A phenylalanine, set on a helix among valines, isoleucines and leucines, is the landmark of this site on a phage tail assembly protein from Enterobacterales. The binder is a nanobody that meets it with three loops, CDR1, CDR2 and CDR3.

Target sequence: MQFTETGTLAYGVQHNGVIHRDFEIRLQTVGDEIEVVAEVGSDIVDANFTVHLLARTLLRLGSIPAEEITPELLKDNLIYEDYTALLKAGRGAKKKLMDMKNGSETTDSTASSSASSDSLKPTSDA

Starting nanobody: QVQLQESGGGLVQPGGSLRLSCAASGSTDDISFMGWYRQVPGKERELVATIYQAGITRFADSARGRFTISRGNAKNTVYLQMNNLKPEDTAVYYCWSYEVWTLAPKTWGQGTQVTVSS

Folding the sequences together gives this model.
Amino acid sequence: MQFTETGTLAYGVQHNGVIHRDFEIRLQTVGDEIEVVAEVGSDIVDANFTVHLLARTLLRLGSIPAEEITPELLKDNLIYEDYTALLKAGRGAKKKLMDMKNGSETTDSTASSSASSDSLKPTSDA
Amino acid sequence: QVQLQESGGGLVQPGGSLRLSCAASGSTDDISFMGWYRQVPGKERELVATIYQAGITRFADSARGRFTISRGNAKNTVYLQMNNLKPEDTAVYYCWSYEVWTLAPKTWGQGTQVTVSS
Repeated sequence: MQFTETGTLAYGVQHNGVIHRDFEIRLQTVGDEIEVVAEVGSDIVDANFTVHLLARTLLRLGSIPAEEITPELLKDNLIYEDYTALLKAGRGAKKKLMDMKNGSETTDSTASSSASSDSLKPTSDA
Repeated sequence: QVQLQESGGGLVQPGGSLRLSCAASGSTDDISFMGWYRQVPGKERELVATIYQAGITRFADSARGRFTISRGNAKNTVYLQMNNLKPEDTAVYYCWSYEVWTLAPKTWGQGTQVTVSS
């Protein structure tokens, strides 16, 4: 079983004259870390590491063939707003895993609903 | 979020050894990897060593062969073992942590002074 997040990029990535917006991203594995560390070298800044990880964890980006979803494609074509959307999606996939782990080890992670009344104070929740 | 606390710095003779510790607290499940930078006054911080979640380690050329990096039993503590210290290793050593899925991925400790001097 694999936790994924899906979504649609605001601008999309152009590949061979077509703009691709729909994506699915999976959790990283140990193998992804091993390969990305090998790819980025010794003194690499954090964004390059993340882009290499995105290229490996994007299961789908429109209809782009998987072997063509490369760090270079993303560096050259990914608009910053879409980059942040992919970061959020990767975090969401990790959050799904963490929620399953918390549910099996503790049940209190979401029990902060003190019956306060979401009697919907539009006035208080605005 | 994450707080980092270094310890273990001090004064040591050339050829000597020190072990630095870094304990992380707070939202530590979000940490992707940790490591050490160092800074000589008037210069930029430079990477010393990194340890990734799978246990892969990386070292700057100046540290390779003399330093090792490891995790403690709780995995939220990282150690830098520094052997065969030289005067040029004198610096403030900063623990840092990295969270891949965020726009502000690095967190820094306050630093611990290492001085190598006769």

Every effect reported here rests on a model's assessment of a predicted interface, so structures and outcomes alike are computed, not measured. Numbering runs sequentially along each chain and follows no antibody scheme. Each step alters the parent, the best design so far.

## Step 1: Positions 29 and 103

The binder's Asp29, in CDR1, makes a backbone hydrogen bond to target Lys94 and touches Met98, while its Leu103, in CDR3, lies against target Thr84 and Leu87. After changing aspartate 29 to leucine and leucine 103 to phenylalanine, how well is the nanobody predicted to bind?

Result: Probably less well than before, so the parent stays. The model cannot place the variant reliably, and neither substitution can be blamed alone.

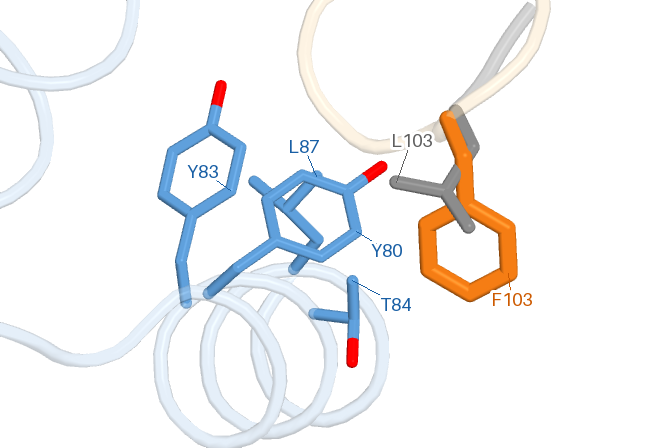
Leucine 103 to phenylalanine, with the old side chain gray, the new one orange, and target Tyr80, Tyr83, Thr84 and Leu87 blue. Dashes in these pictures mark polar contacts in a single prediction; a bond that most other predictions lack is treated as absent in the text.

## Step 2: Positions 52 and 103

In CDR2, Tyr52 rests on target Glu33, Val37 and the landmark Phe49; binder Leu103 still meets target Thr84 and Leu87. Would a variant taking tyrosine 52 to phenylalanine and leucine 103 to glycine be expected to beat the parent?

Result: Most likely, yes, and both substitutions carry forward. Phe52 keeps the old contacts and adds target Ile44, while Gly103 only grazes Leu87. Binder Val100 gains target Thr50, and binder Trp101 trades contact with target Leu53 for a hydrogen bond to Gln28. A less polar ring may suit this greasy patch, or glycine may let CDR3 settle; the two effects cannot be separated.

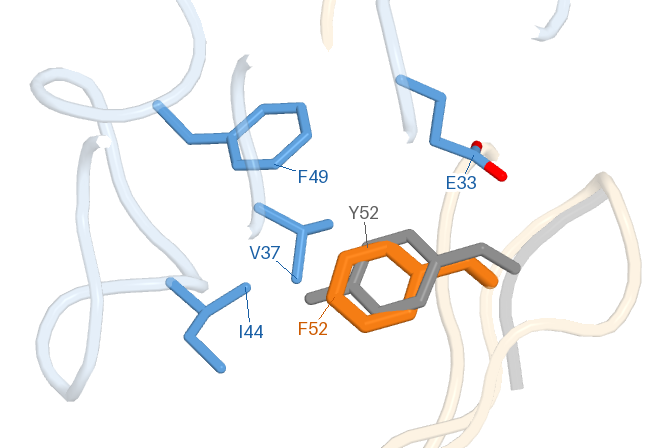
Tyrosine 52 to phenylalanine, beside target Glu33, Val37, Ile44 and Phe49.

## Step 3: Position 98

Tyr98 in CDR3 leans on target Asp46 and hydrogen bonds to Thr50. Does changing tyrosine 98 to arginine improve modelled affinity?

Result: No, predicted affinity drops. Arginine still touches target Asp46 and bonds to the backbone of Val45, but forms no salt bridge. A flat ring probably fits here better than a flexible, charged chain.

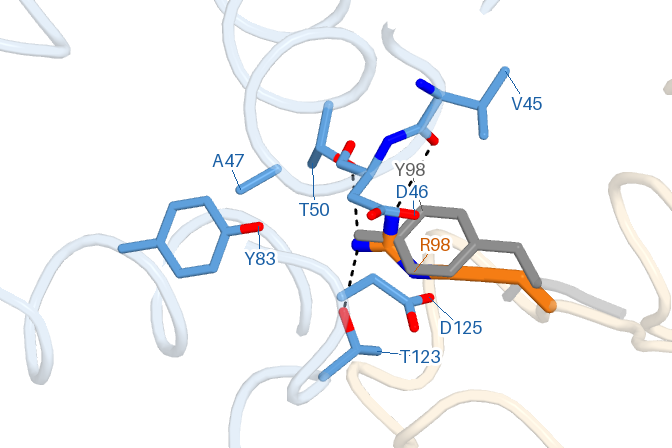
Tyrosine 98 to arginine, near target Val45, Asp46 and Thr50.

## Step 4: Position 52

The binder's Phe52 covers target Glu33, Val37, Ile44 and Phe49. How does binding fare after changing phenylalanine 52 to valine?

Result: It is predicted to be far weaker, and no dependable pose emerges. Valine is hydrophobic too, but is probably too short to span this patch.

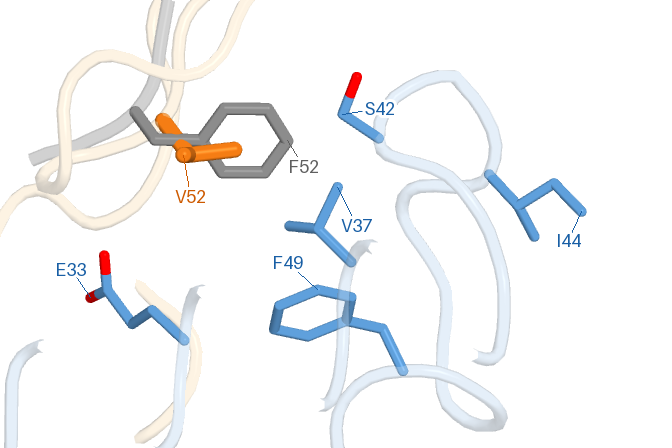
Phenylalanine 52 to valine, with target Glu33, Val37, Ile44 and Phe49.

## Step 5: Position 98

The parent retains Tyr98, with its contact to target Asp46 and hydrogen bond to Thr50. If built, would a tyrosine 98 to phenylalanine variant be expected to bind more tightly than the parent?

Result: Probably not; they would be about even, and tyrosine stays. Phe98 lies against target Val45 and Asp46 without the hydrogen bond. Set beside the arginine result, this suggests that the ring matters more than its hydroxyl.

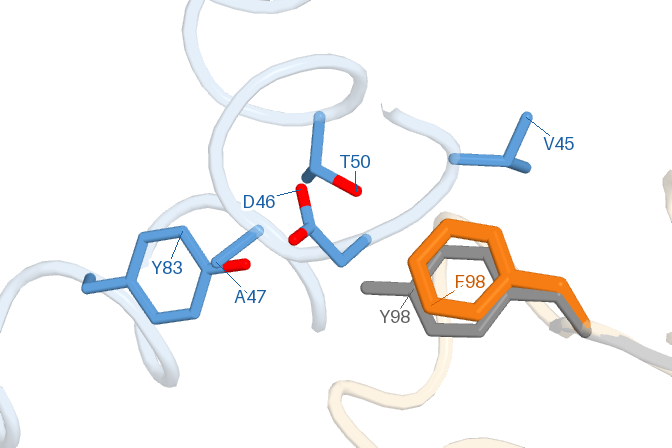
Tyrosine 98 to phenylalanine, near target Val45, Asp46 and Thr50.

## Step 6: Position 30

Asp30 in CDR1 forms a salt bridge with target Arg91. Does changing aspartate 30 to methionine raise computed affinity?

Result: No, predicted affinity holds about steady, and the parent is kept. Methionine lies along target Arg91 and Lys94, while binder Trp101 loses contact with Arg91. Packing against these long side chains may offset the missing charge pair.

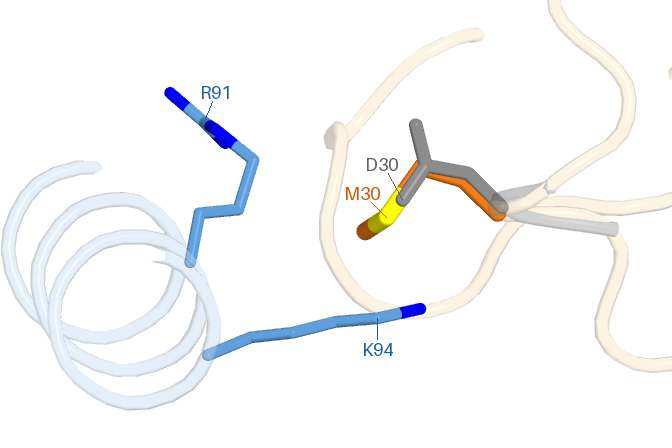
Aspartate 30 to methionine beside target Arg91 and Lys94, with the old binder laid onto the new pose.

## Step 7: Position 102

Thr102 in CDR3 also touches target Arg91. After changing threonine 102 to glycine, how well is the nanobody expected to bind?

Result: Probably less well. Glycine hardly reaches Arg91, and binder Trp101 loses that contact too. The same Trp101 loss is tolerated in step 6, so the likelier cause is the missing threonine packing or a looser loop.

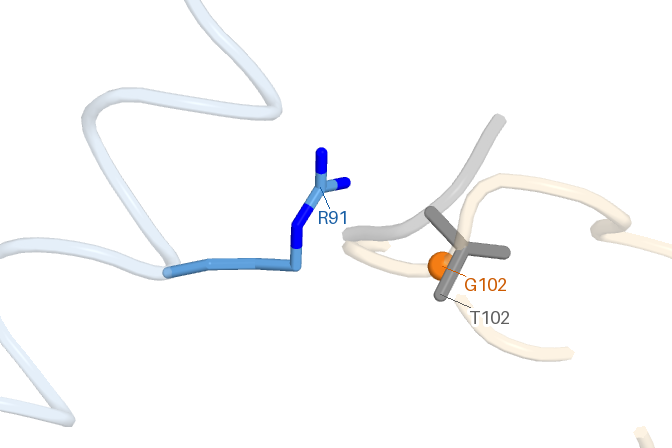
Threonine 102 to glycine, next to target Arg91.

## Step 8: Position 52

The target residues around binder Phe52 include acidic Glu33 as well as Val37, Ile44 and Phe49. Would changing phenylalanine 52 to lysine outdo the parent?

Result: Probably not; it is expected to fall far short, and the model finds no convincing placement. Although lysine could in principle pair with Glu33, it removes the ring and puts a charge among nonpolar groups, which likely costs more.

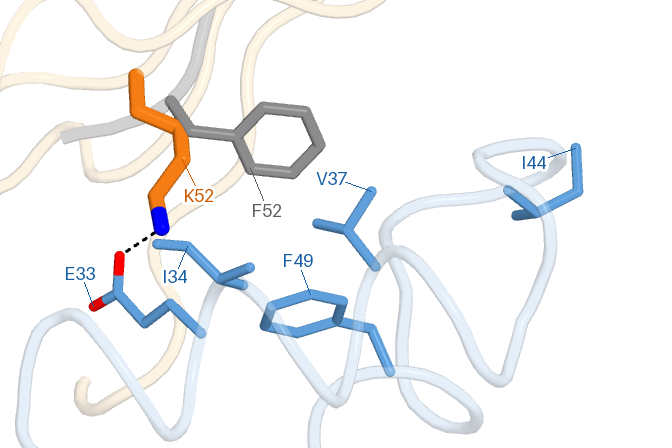
Phenylalanine 52 to lysine, among target Glu33, Ile34, Val37, Ile44 and Phe49.

## Step 9: Positions 54 and 100

Ala54 in CDR2 makes a backbone hydrogen bond to target Glu33, and Val100 in CDR3 nestles against target Phe49, Thr50 and Leu53. Does predicted affinity improve on changing alanine 54 to lysine and valine 100 to serine?

Result: No, computed affinity drops sharply, and the pose is uncertain. Serine may be too small and polar for its hydrophobic neighbours, but the lysine could also be responsible.

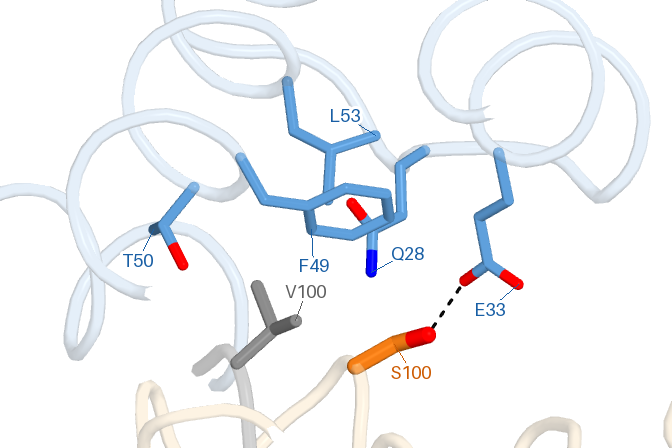
Valine 100 to serine, facing target Phe49, Thr50 and Leu53.

## Step 10: Position 33

Phe33 in CDR1 touches the target's Phe49. How well is the nanobody predicted to bind after changing phenylalanine 33 to valine?

Result: Probably better than before, and this becomes the parent. Val33 meets target Val45, as binder Phe52 and Tyr98 now do too, and binder Trp101 reaches target Thr57. Removing a bulky ring seems to let the loops close around Val45.

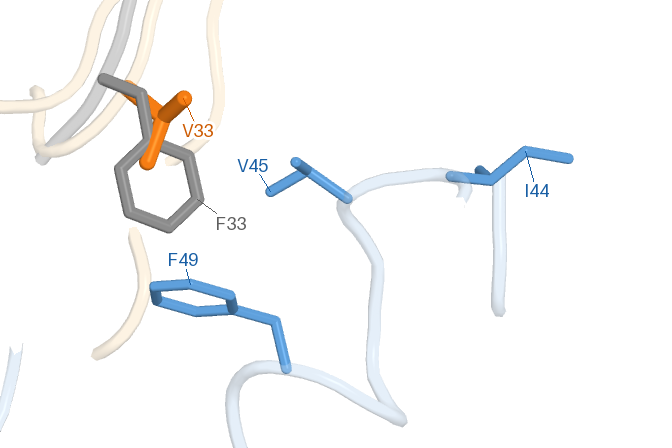
Phenylalanine 33 to valine, with target Ile44, Val45 and Phe49.

## Step 11: Positions 58 and 98

Arg58 in CDR2 rests on target Val37. Binder Tyr98 now contacts target Val45 and Asp46, hydrogen bonding to the Asp46 backbone and to Thr50. Would changing arginine 58 to lysine and tyrosine 98 to aspartate beat the parent?

Result: Probably not; predicted binding is far poorer, with no trustworthy pose. Losing the ring and putting a negative charge beside target Asp46 is a plausible cause, though this step isolates neither substitution.

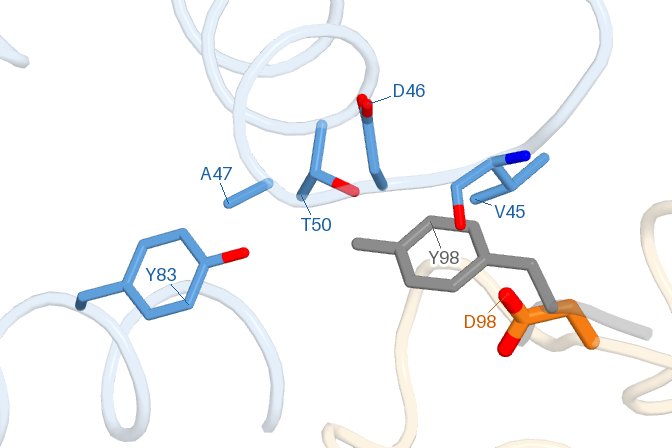
Tyrosine 98 to aspartate, near target Val45, Asp46 and Thr50.

## Step 12: Positions 50 and 101

The binder's own Thr50, in CDR2, just brushes target Val45. Its Trp101, in CDR3, sits among target Ile25, Leu54, Thr57, Leu87, Gly90 and Arg91, with a hydrogen bond to Gln28 and a backbone one to Arg91. Does changing threonine 50 to tyrosine and tryptophan 101 to threonine improve predicted affinity?

Result: No, modelled affinity falls steeply. Tyr50 presses on target Val45, but Thr101 keeps only the Arg91 contacts, and binder Gln53 and Ala54 lose their backbone bonds to target Glu33. Emptying the tryptophan's pocket is the likely cost, although the new tyrosine may also disturb CDR2.

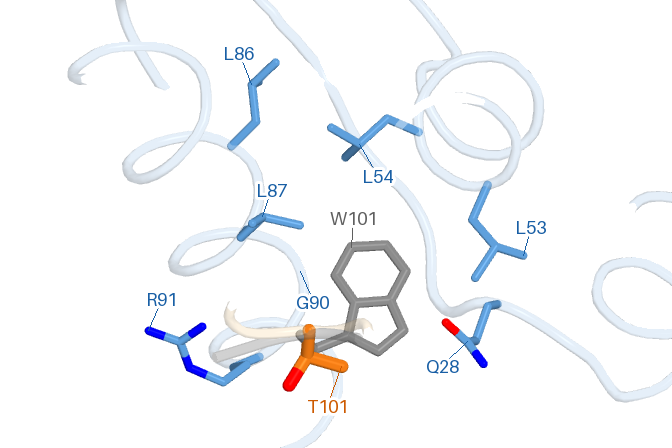
Tryptophan 101 to threonine, amid target Gln28, Leu54, Leu87, Gly90 and Arg91.

## Step 13: Positions 33 and 100

Binder Val33 touches target Val45, and binder Val100 touches target Phe49, Thr50 and Leu53. After changing valine 33 to leucine and valine 100 to leucine, how well is the nanobody expected to bind?

Result: Probably far less well. With no reliable pose, contacts cannot explain the drop. Crowding at position 100 is one possibility, since earlier parents accommodate a larger phenylalanine at 33.

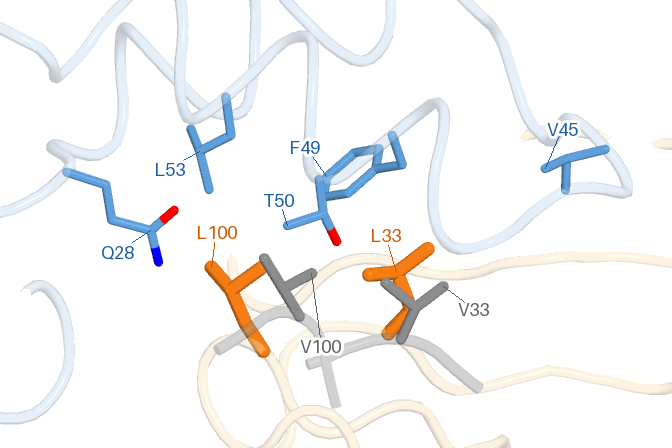
Valine 33 to leucine and valine 100 to leucine, with target Val45, Phe49, Thr50 and Leu53.

## Step 14: Positions 58 and 105

Binder Arg58 still lies on target Val37, while Pro105 in CDR3 has no lasting target contact. Would a variant taking arginine 58 to lysine and proline 105 to lysine be expected to bind better than the parent?

Result: Most likely, yes, and both are kept. The pose shifts, and Lys58 forms a salt bridge with target Asp43. Binder framework residue Leu47 gains target Asp43 and Ile44, and binder Asp30 pairs with target Arg91 again, though Trp101 gives up Thr57 and its backbone bond to Arg91. The new charge pairs may explain the gain, but Lys105, despite making no steady contact, could help by reshaping CDR3.

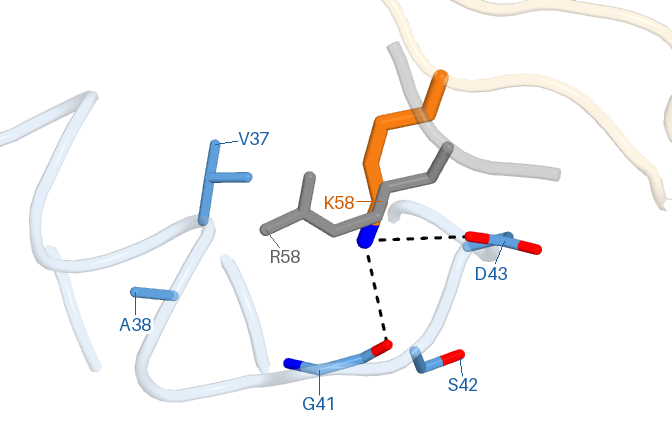
Arginine 58 to lysine, near target Val37, Ser42 and Asp43.

## Step 15: Positions 30 and 52

Binder Asp30 pairs with target Arg91, and binder Phe52 contacts target Glu33, Val37, Val45 and Phe49. Does changing aspartate 30 to glutamate and phenylalanine 52 to tryptophan improve modelled affinity?

Result: No, predicted affinity drops greatly. Both new residues keep the old partners, and only the contact between binder Leu47 and target Ile44 disappears, so contacts explain little. The larger side chains may strain the fit.

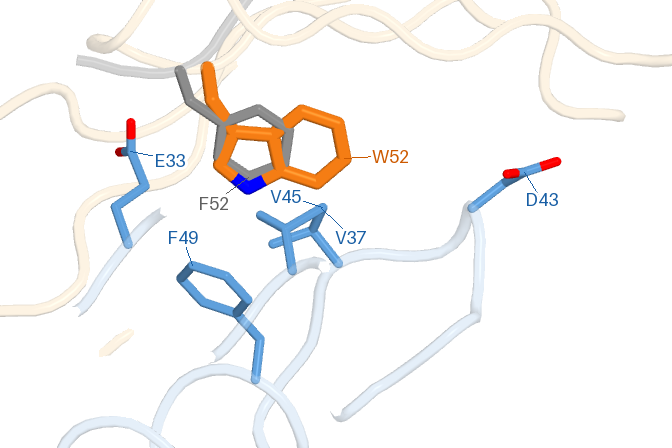
Phenylalanine 52 to tryptophan, against target Glu33, Val37, Val45 and Phe49.

## What the target wants

The best design comes from step 14 and is predicted to bind far better than the start, with a confidently modelled interface. It carries phenylalanine 33 to valine, tyrosine 52 to phenylalanine, arginine 58 to lysine, leucine 103 to glycine and proline 105 to lysine.

Final sequence: QVQLQESGGGLVQPGGSLRLSCAASGSTDDISVMGWYRQVPGKERELVATIFQAGITKFADSARGRFTISRGNAKNTVYLQMNNLKPEDTAVYYCWSYEVWTGAKKTWGQGTQVTVSS

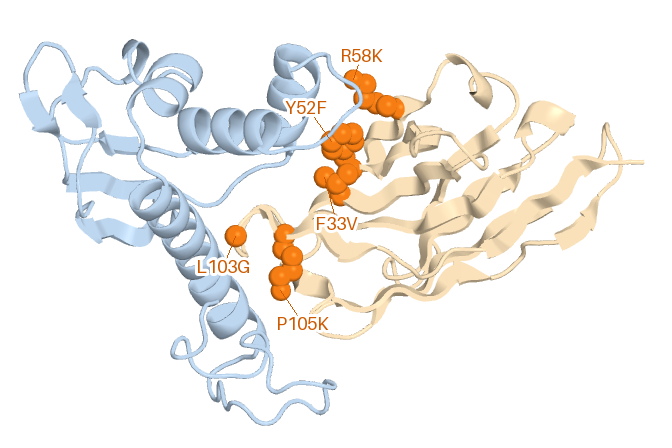
The whole final complex, with the target pale blue, the binder pale orange and side chains that differ from the start as orange spheres.

The predictions favor a closely fitted hydrophobic core on the binder: phenylalanine at 52 over target Val37 and Phe49, valine at 100 beside that same Phe49, and tryptophan at 101 in the pocket lined by target Ile25, Leu54 and Leu87. Around target Val45, they favor a compact valine at 33 and either tyrosine or phenylalanine at 98.

At the rim, they favor threonine over glycine at 102 and accept aspartate or methionine at 30. The best design also keeps CDR2's backbone bonds to target Glu33 and pairs Lys58 with target Asp43, although that lysine, like Gly103 and Lys105, is tested only alongside another substitution.

The predictions argue against a small or charged residue at 52 and a charged one at 98. Less certainly, because the evidence comes from paired substitutions, they also discourage enlarging 52, replacing the valine at 100 or shrinking 101.